The target is the Secretion system C-terminal sorting domain-containing protein from the Bacteroidota/Chlorobiota group.

Target sequence: MNFSLPEDGKVKVIIYDILGREVKRLINSEFRSAGRYTVEFNGAGLPSGVYFYKLVAGKFFQTKRMVLIK

Starting nanobody, numbered sequentially along its chain: QVQLQESGGGLVQAGGSLRLSCAASERISSFVFVGWFRQAPGREREFLAQIIISDGSTYYAESVKDRTTISRDNAKNTVYLEMNNLNADDTGIYFCAAVFLGESDDDVLYDYWGQGTQVTVSS

A model of the two together, with the target as the first chain:
């Protein structure tokens, strides 16, 4: 998945299932410079289905639905 | 602080229908999506349906998709769940939950949950 950071700062990228349970943290409060990023979601050990990622960087928030196909 | 209030629960006969409401204390255009869930005693919370507020797209759990409709009314700040052909397995507490479009808590997906409304299906 791709995202853009408007400012330098600490970033979290968390994956949730449909019930809102956390299943993975792809980035956990790690510093990133402003710019564009690609984060790979490894679905090993997870069933096929619908998941959500939540990006948090300062006051910037983004939540998107994604489908895991195996 | 956003509050979600479910209503429309109660006693329903088997084969009947329910229509639940999830009224929000602010404009639902502030949400990315709203979902409906239920929980029977001694069981885990179960996903039922979800609607994306911006475009009205819906997604349903396979077990209920043939008899369930989620919809929204932006003017009333309300999301609805309609379910037909009820049976005893539909008894439980029904919840709505919402995800904010903007600033929210870092470590949760669903920012707000309603208190729940009891639905009891009798034969």
């Amino acid at each position: 998945m791709n995202f853009s950071l408007p400012e330098d700062g600490k970033v979290k990228v968390i994956i949730y299932d449909i019930l809102g349970r956390e299943v993975k943290r792809l980035i956990n409060s790690e510093f990133r410079s402003a710019g564009r990023y690609t984060v790979e979601f490894n679905g090993a050990g997870l069933p096929s289905g619908v998941y959500f990622y939540k990006l948090v960087a300062g006051k910037f928030f983004q939540t998107k639905r994604m489908v895991l196909i195996k | 602080q956003v509050q979600l209030q479910e209503s429309g629960g109660g006693l329903v006969q088997a084969g009947g229908s329910l229509r639940l409401s999830c009224a929000a204390s602010e404009r639902i255009s502030s949400f990315v999506f709203v979902g409906w869930f239920r929980q029977a005693p001694g069981r885990e919370r179960e996903f039922l349906a979800q609607i994306i507020i911006s475009d009205g797209s819906t997604y349903y759990a396979e077990s209920v998709k043939d008899r369930t409709t989620i919809s929204r009314d932006n003017a009333k700040n309300t999301v609805y769940l309609e379910m037909n052909n009820l049976n005893a397995d539909d008894t439980g507490i029904y919840f709505c939950a919402a995800v904010f479009l903007g600033e929210s808590d870092d470590d949760v997906l669903y920012d707000y949950w309603g208190q729940g409304t009891q639905v009891t299906v009798s034969s």

All structures and binding effects here are computed, and experiments might show otherwise.

The first variant changes the nanobody's CDR3 aspartate 107 to serine and leucine 109 to isoleucine. In the starting design, the initial template, Asp107 forms salt bridges with target Lys12 and Arg25, and Leu109 rests on target Tyr16, Gly20 and Phe52. What these mutations produce is weaker predicted binding. The variant has no reliable pose, so lost charge pairing and altered packing remain only possible causes.

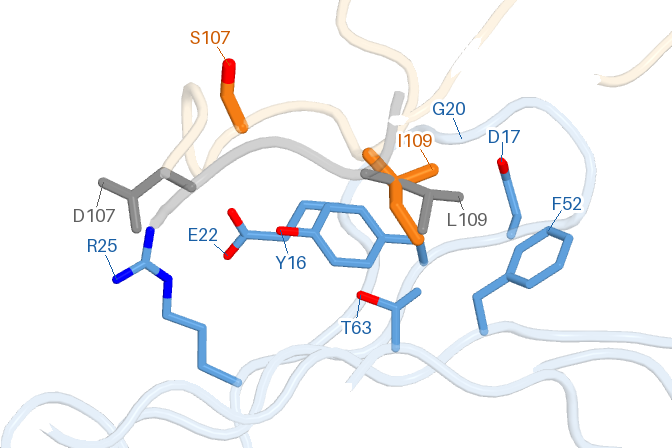
Aspartate 107 to serine and leucine 109 to isoleucine near target Tyr16, Arg25 and Phe52, with old side chains gray, new ones orange and target residues blue. Throughout, dashed lines are the polar contacts of just the one model drawn; the text follows the consensus of the predictions, so the two can differ.

In CDR3, aspartate 106 to alanine is combined with aspartate 107 to glutamate. Both aspartates pair with target Lys12, while Asp106 also touches Val56 and Asp107 reaches Arg25. For this variant, predicted binding strength grows, and it becomes the template. Ala106 packs against target Lys12 and Val56 and gains a backbone hydrogen bond to Tyr16. Glu107 keeps both salt bridges despite lying near the like-charged target Glu22. One acid may be enough here, although the two mutations' effects cannot be separated.

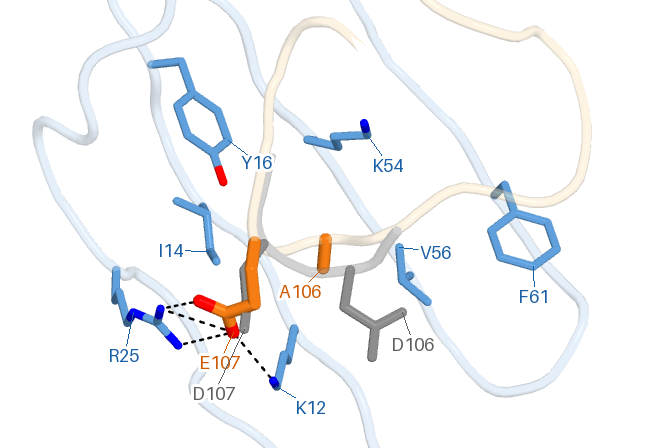
Aspartate 106 to alanine and aspartate 107 to glutamate, with target Lys12, Tyr16, Arg25 and Val56.

CDR2 receives glutamine 50 to leucine and serine 57 to tryptophan. Gln50 lies against target Phe52, whereas Ser57 makes no lasting contact. The variant is predicted to bind better than the template and replaces it. Leu50 touches target Ile18 and Phe52, Trp57 covers Val50, Arg65 and Val67, and the nanobody's Asp55 now pairs with Arg65. Together the mutations probably bury more of this largely nonpolar surface.

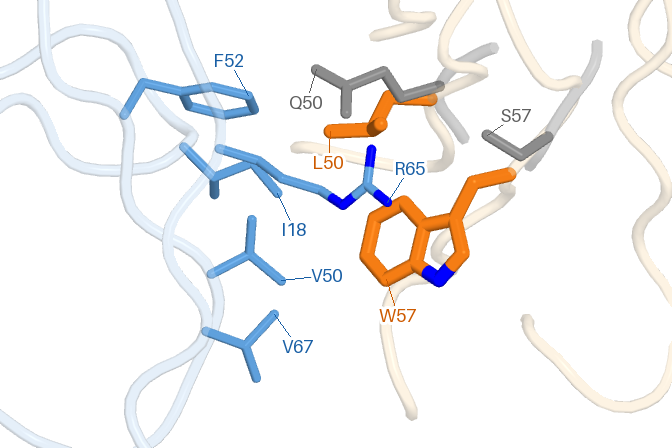
Glutamine 50 to leucine and serine 57 to tryptophan, with target Ile18, Val50, Phe52, Arg65 and Val67.

Valine 32 to alanine in CDR1 accompanies tyrosine 59 to lysine in CDR2. Val32 touches target Thr63, and Tyr59 touches target Ile18 and Val50. The predicted result is weaker binding, and the template stays. Ala32 loses its contact, and Lys59 retains only Val50. Reduced nonpolar packing at either site could be responsible.

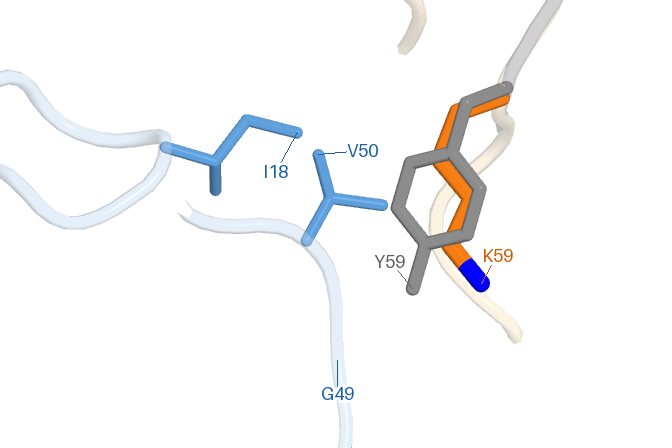
Tyrosine 59 to lysine, with target Ile18 and Val50.

Serine 104 to threonine and leucine 109 to tyrosine both fall in CDR3. Ser104 hydrogen-bonds to target Lys54, and Leu109 sits on target Tyr16, Gly20 and Phe52. Predicted binding strength shrinks sharply, so neither is kept. Both new residues preserve these contacts, and Thr104 adds target Phe61, but the nanobody's Asp105 loses its backbone bond to Lys54. The extra bulk may displace the loop, though the contacts hardly explain so large a drop.

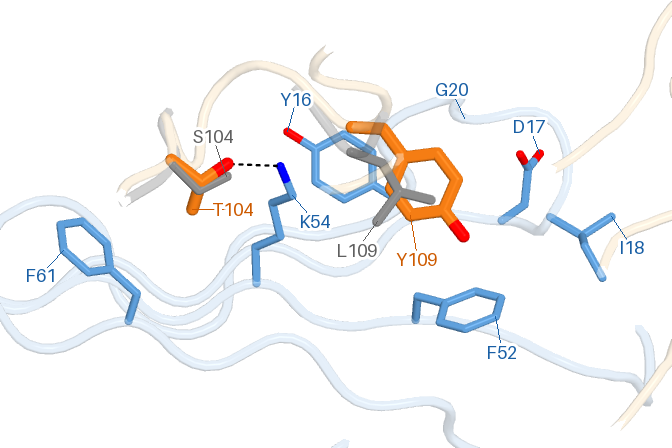
Serine 104 to threonine and leucine 109 to tyrosine, with target Tyr16, Phe52, Lys54 and Phe61.

Tyrosine 59 to phenylalanine removes the hydroxyl from the CDR2 ring that meets target Ile18 and Val50. The variant is predicted to bind about as well as the template, which is retained. Phe59 keeps both contacts, suggesting that the hydroxyl contributes little.

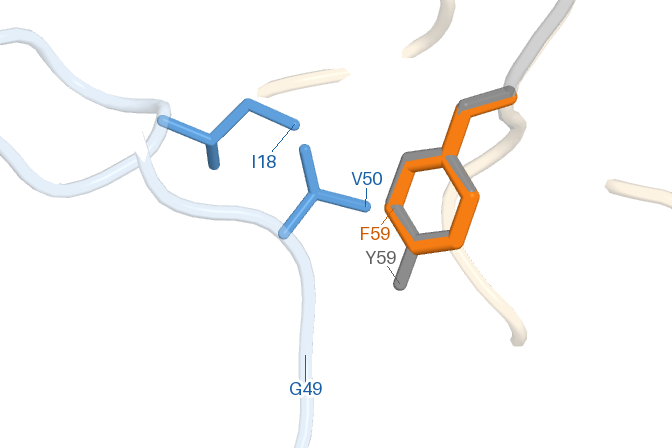
Tyrosine 59 to phenylalanine, with target Ile18 and Val50.

Tyrosine 59 to serine is paired with valine 108 to glycine in CDR3. Tyr59 packs on target Ile18 and Val50, while the Val108 backbone bonds to target Tyr16 and Lys54. These mutations produce much weaker modelled binding and are discarded. Ser59 only grazes its neighbours, and Gly108 loses the bond to Tyr16. Both the missing ring and a more flexible CDR3 backbone plausibly contribute.

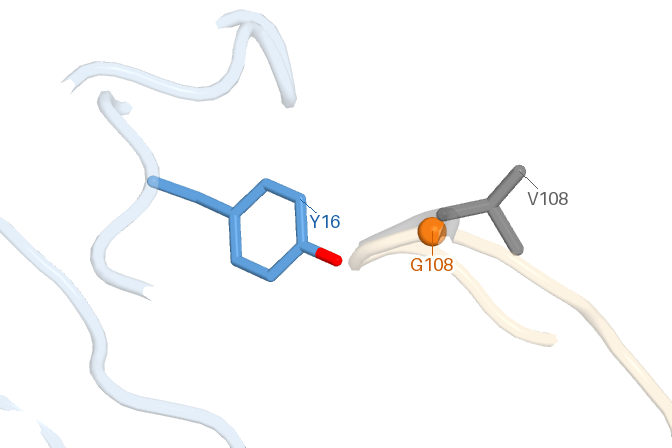
Valine 108 to glycine, with target Tyr16.

Another variant carries tryptophan 57 to aspartate and, in CDR3, glutamate 103 to isoleucine. Trp57 spans target Val50, Arg65 and Val67, and Glu103 leans on target Phe61. Its predicted binding strength falls, leaving the template in place. Ile103 still touches Phe61, while Asp57 trades the ring's packing for a salt bridge with Arg65. That bridge may not make up for the uncovered surface.

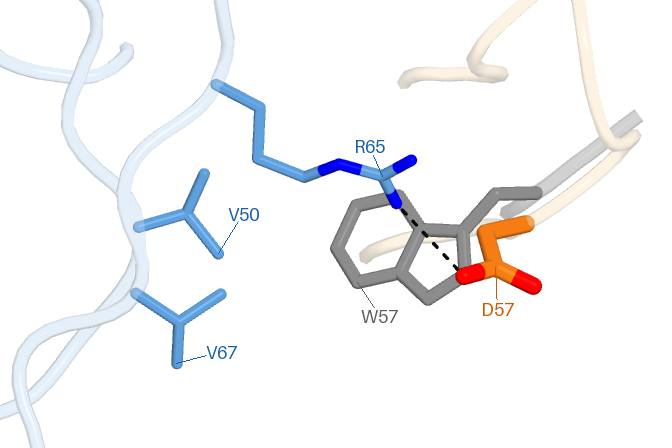
Tryptophan 57 to aspartate, with target Val50, Arg65 and Val67.

Isoleucine 52 to aspartate alters a CDR2 residue that packs against target Arg65. This variant is a better predicted binder than the template and takes its place. Asp52 forms a salt bridge with Arg65, and the nanobody's Phe33 gains target Thr63, Lys64 and Arg65, although its Val32 and Leu50 lose touch with Thr63 and Ile18, respectively. The gain probably comes from complementing the arginine's charge while Trp57 stays in position.

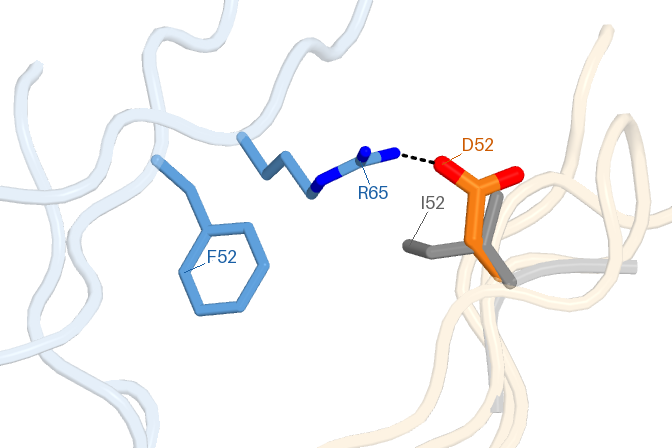
Isoleucine 52 to aspartate, with target Phe52 and Arg65.

Glutamate 107 to lysine and tyrosine 110 to lysine place two positive charges in CDR3. Glu107 pairs with target Lys12 and Arg25, while Tyr110 hydrogen-bonds to the target Ile18 backbone and rests on Gly20. The prediction is far weaker binding, and the template is unchanged. Lys107 makes no stable contact, Lys110 only brushes target Leu19, and neighbouring Ala106 loses its packing. Repulsion from Lys12 and Arg25 likely compounds the loss of the ring.

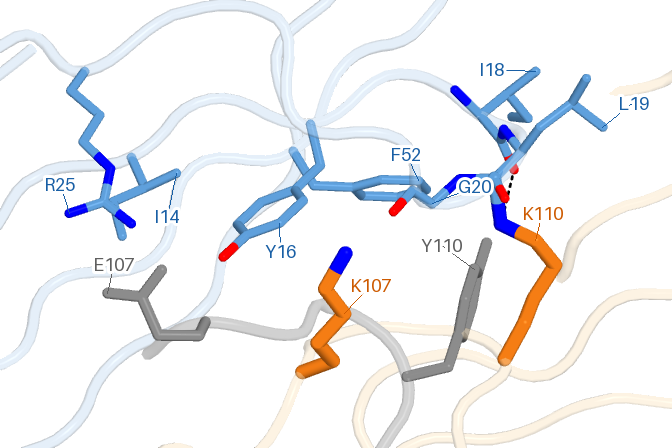
Glutamate 107 to lysine and tyrosine 110 to lysine, with target Ile18, Leu19, Gly20 and Arg25.

Phenylalanine 33 to threonine replaces a CDR1 ring that contacts target Phe52, Thr63, Lys64 and Arg65. Computed binding strength shrinks, so Phe33 stays. Thr33 reaches only Phe52, and is apparently too small to cover the rest of this patch.

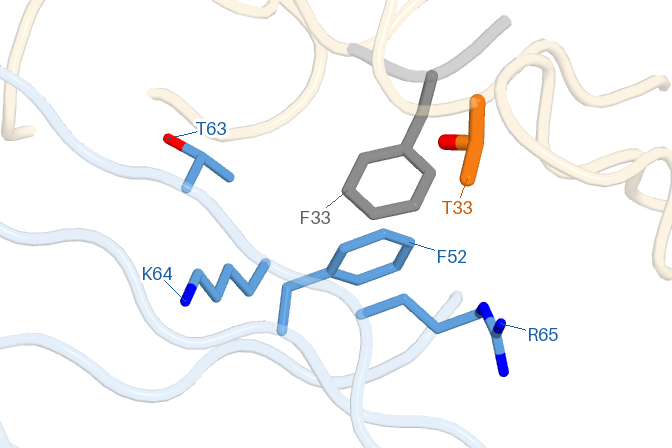
Phenylalanine 33 to threonine, with target Phe52, Thr63, Lys64 and Arg65.

Leucine 50 to phenylalanine comes with glycine 102 to alanine in CDR3. Leu50 packs on target Phe52, and Gly102 scarcely meets target Phe61. The variant is predicted to bind worse than the template and is set aside. Phe50 touches target Ile18 as well as Phe52, and Ala102 remains marginal, so the contacts do not explain the decline.

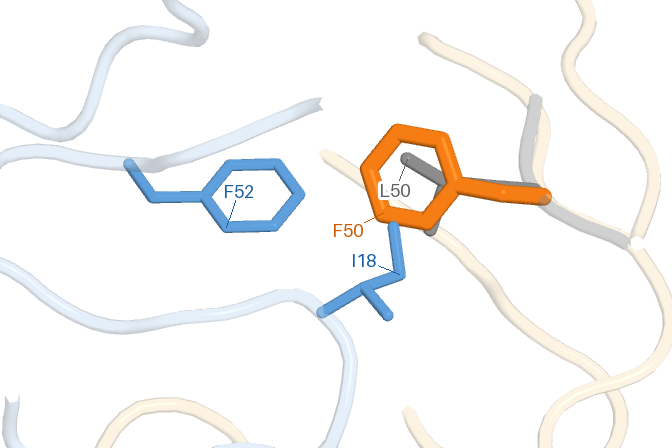
Leucine 50 to phenylalanine, with target Ile18 and Phe52.

In CDR2, aspartate 55 to methionine joins tryptophan 57 to glutamate. Asp55 pairs with target Arg65, and Trp57 lies over target Val50 and Arg65. The pair produces much weaker predicted binding and is not adopted. Glu57 bridges to Arg65, but Met55 finds no steady partner and the nanobody's Asp52 loses its own bridge. Again, an acid at 57 seems a poor substitute for the ring, here with neighbouring charge pairs also gone.

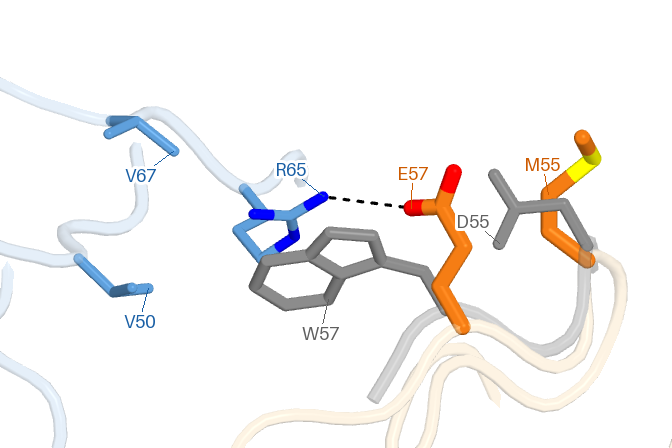
Aspartate 55 to methionine and tryptophan 57 to glutamate, with target Val50, Arg65 and Val67.

Valine 99 to threonine and tyrosine 110 to glycine lie near opposite ends of CDR3. Val99 touches target Thr63, and Tyr110 engages target Ile18 and Gly20. Modelled binding strength drops steeply, and the template stands. Thr99 barely reaches Thr63, Gly110 makes no lasting contact, and nanobody residues 103 to 105 lose interactions with target Phe61 and Lys54. The original side chains may help seat the whole loop.

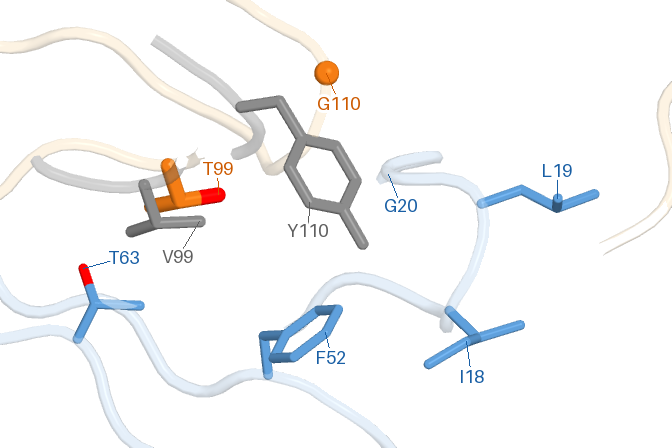
Valine 99 to threonine and tyrosine 110 to glycine, with target Ile18, Gly20 and Thr63.

Leucine 50 to glutamine restores a starting residue, alongside glycine 102 to alanine. Leu50 contacts target Phe52, and Gly102 skims target Phe61. The variant is predicted to bind far worse than the template and is dropped. No dependable pose emerges. Because Ala102 with Phe50 fares less badly, position 50 appears to prefer a nonpolar residue in this setting, although Ala102 may carry its own cost.

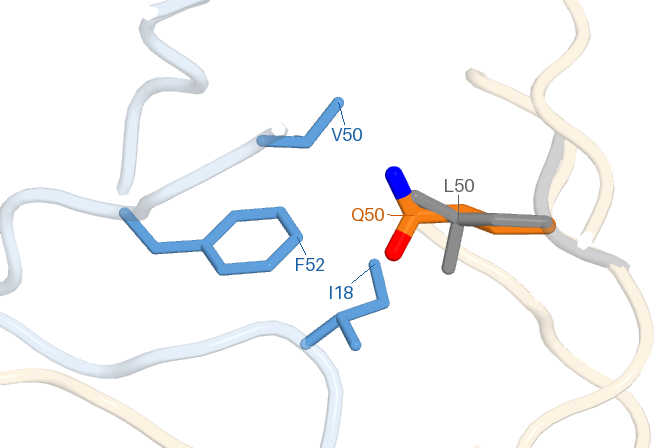
Leucine 50 to glutamine, laid onto the earlier design's pose, with target Ile18, Val50 and Phe52.

Leucine 50 to isoleucine is combined with tyrosine 110 to tryptophan. Leu50 meets target Phe52, while Tyr110 bonds to the target Ile18 backbone and packs on Gly20. Predicted binding is essentially unaltered, and the template is kept. Ile50 touches Ile18 and Phe52, and Trp110 preserves the hydrogen bond but loses Gly20. Both substitutions may be tolerated, or their effects may cancel.

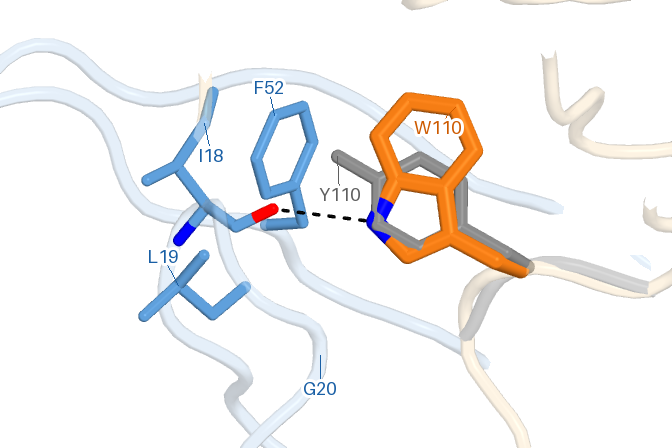
Tyrosine 110 to tryptophan, with target Ile18, Leu19, Gly20 and Phe52.

The best design carries glutamine 50 to leucine, isoleucine 52 to aspartate, serine 57 to tryptophan, aspartate 106 to alanine and aspartate 107 to glutamate. Its interface is confidently modelled, and it is predicted to bind far better than the starting nanobody.

Final sequence: QVQLQESGGGLVQAGGSLRLSCAASERISSFVFVGWFRQAPGREREFLALIDISDGWTYYAESVKDRTTISRDNAKNTVYLEMNNLNADDTGIYFCAAVFLGESDAEVLYDYWGQGTQVTVSS

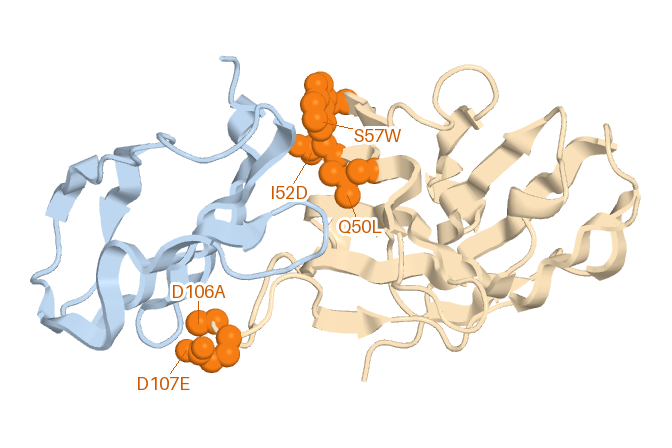
The final complex, with the target pale blue, the nanobody pale orange and side chains that differ from the start as orange spheres.

The predictions favor a binder that covers the target's nonpolar surface and pairs acids with its basic residues. Near target Val50, Phe52 and Arg65, they favor phenylalanine at nanobody position 33, leucine or isoleucine at 50, tryptophan at 57, tyrosine or phenylalanine at 59, and aspartates at 52 and 55. In CDR3, they favor alanine at 106 beside a glutamate at 107 facing target Lys12 and Arg25, Val108 and Leu109 with backbone bonds to the target, and an aromatic hydrogen-bond donor at 110. Framework Phe37 and Phe47 against target Leu19 and Ile18, and Asp111 against Lys54, also contribute contacts but remain untested. Although mostly drawn from paired mutations, the predictions argue against shrinking the interface rings, exchanging Trp57 for an acid, removing or reversing the charge at 107, and placing glycine at 108 or 110.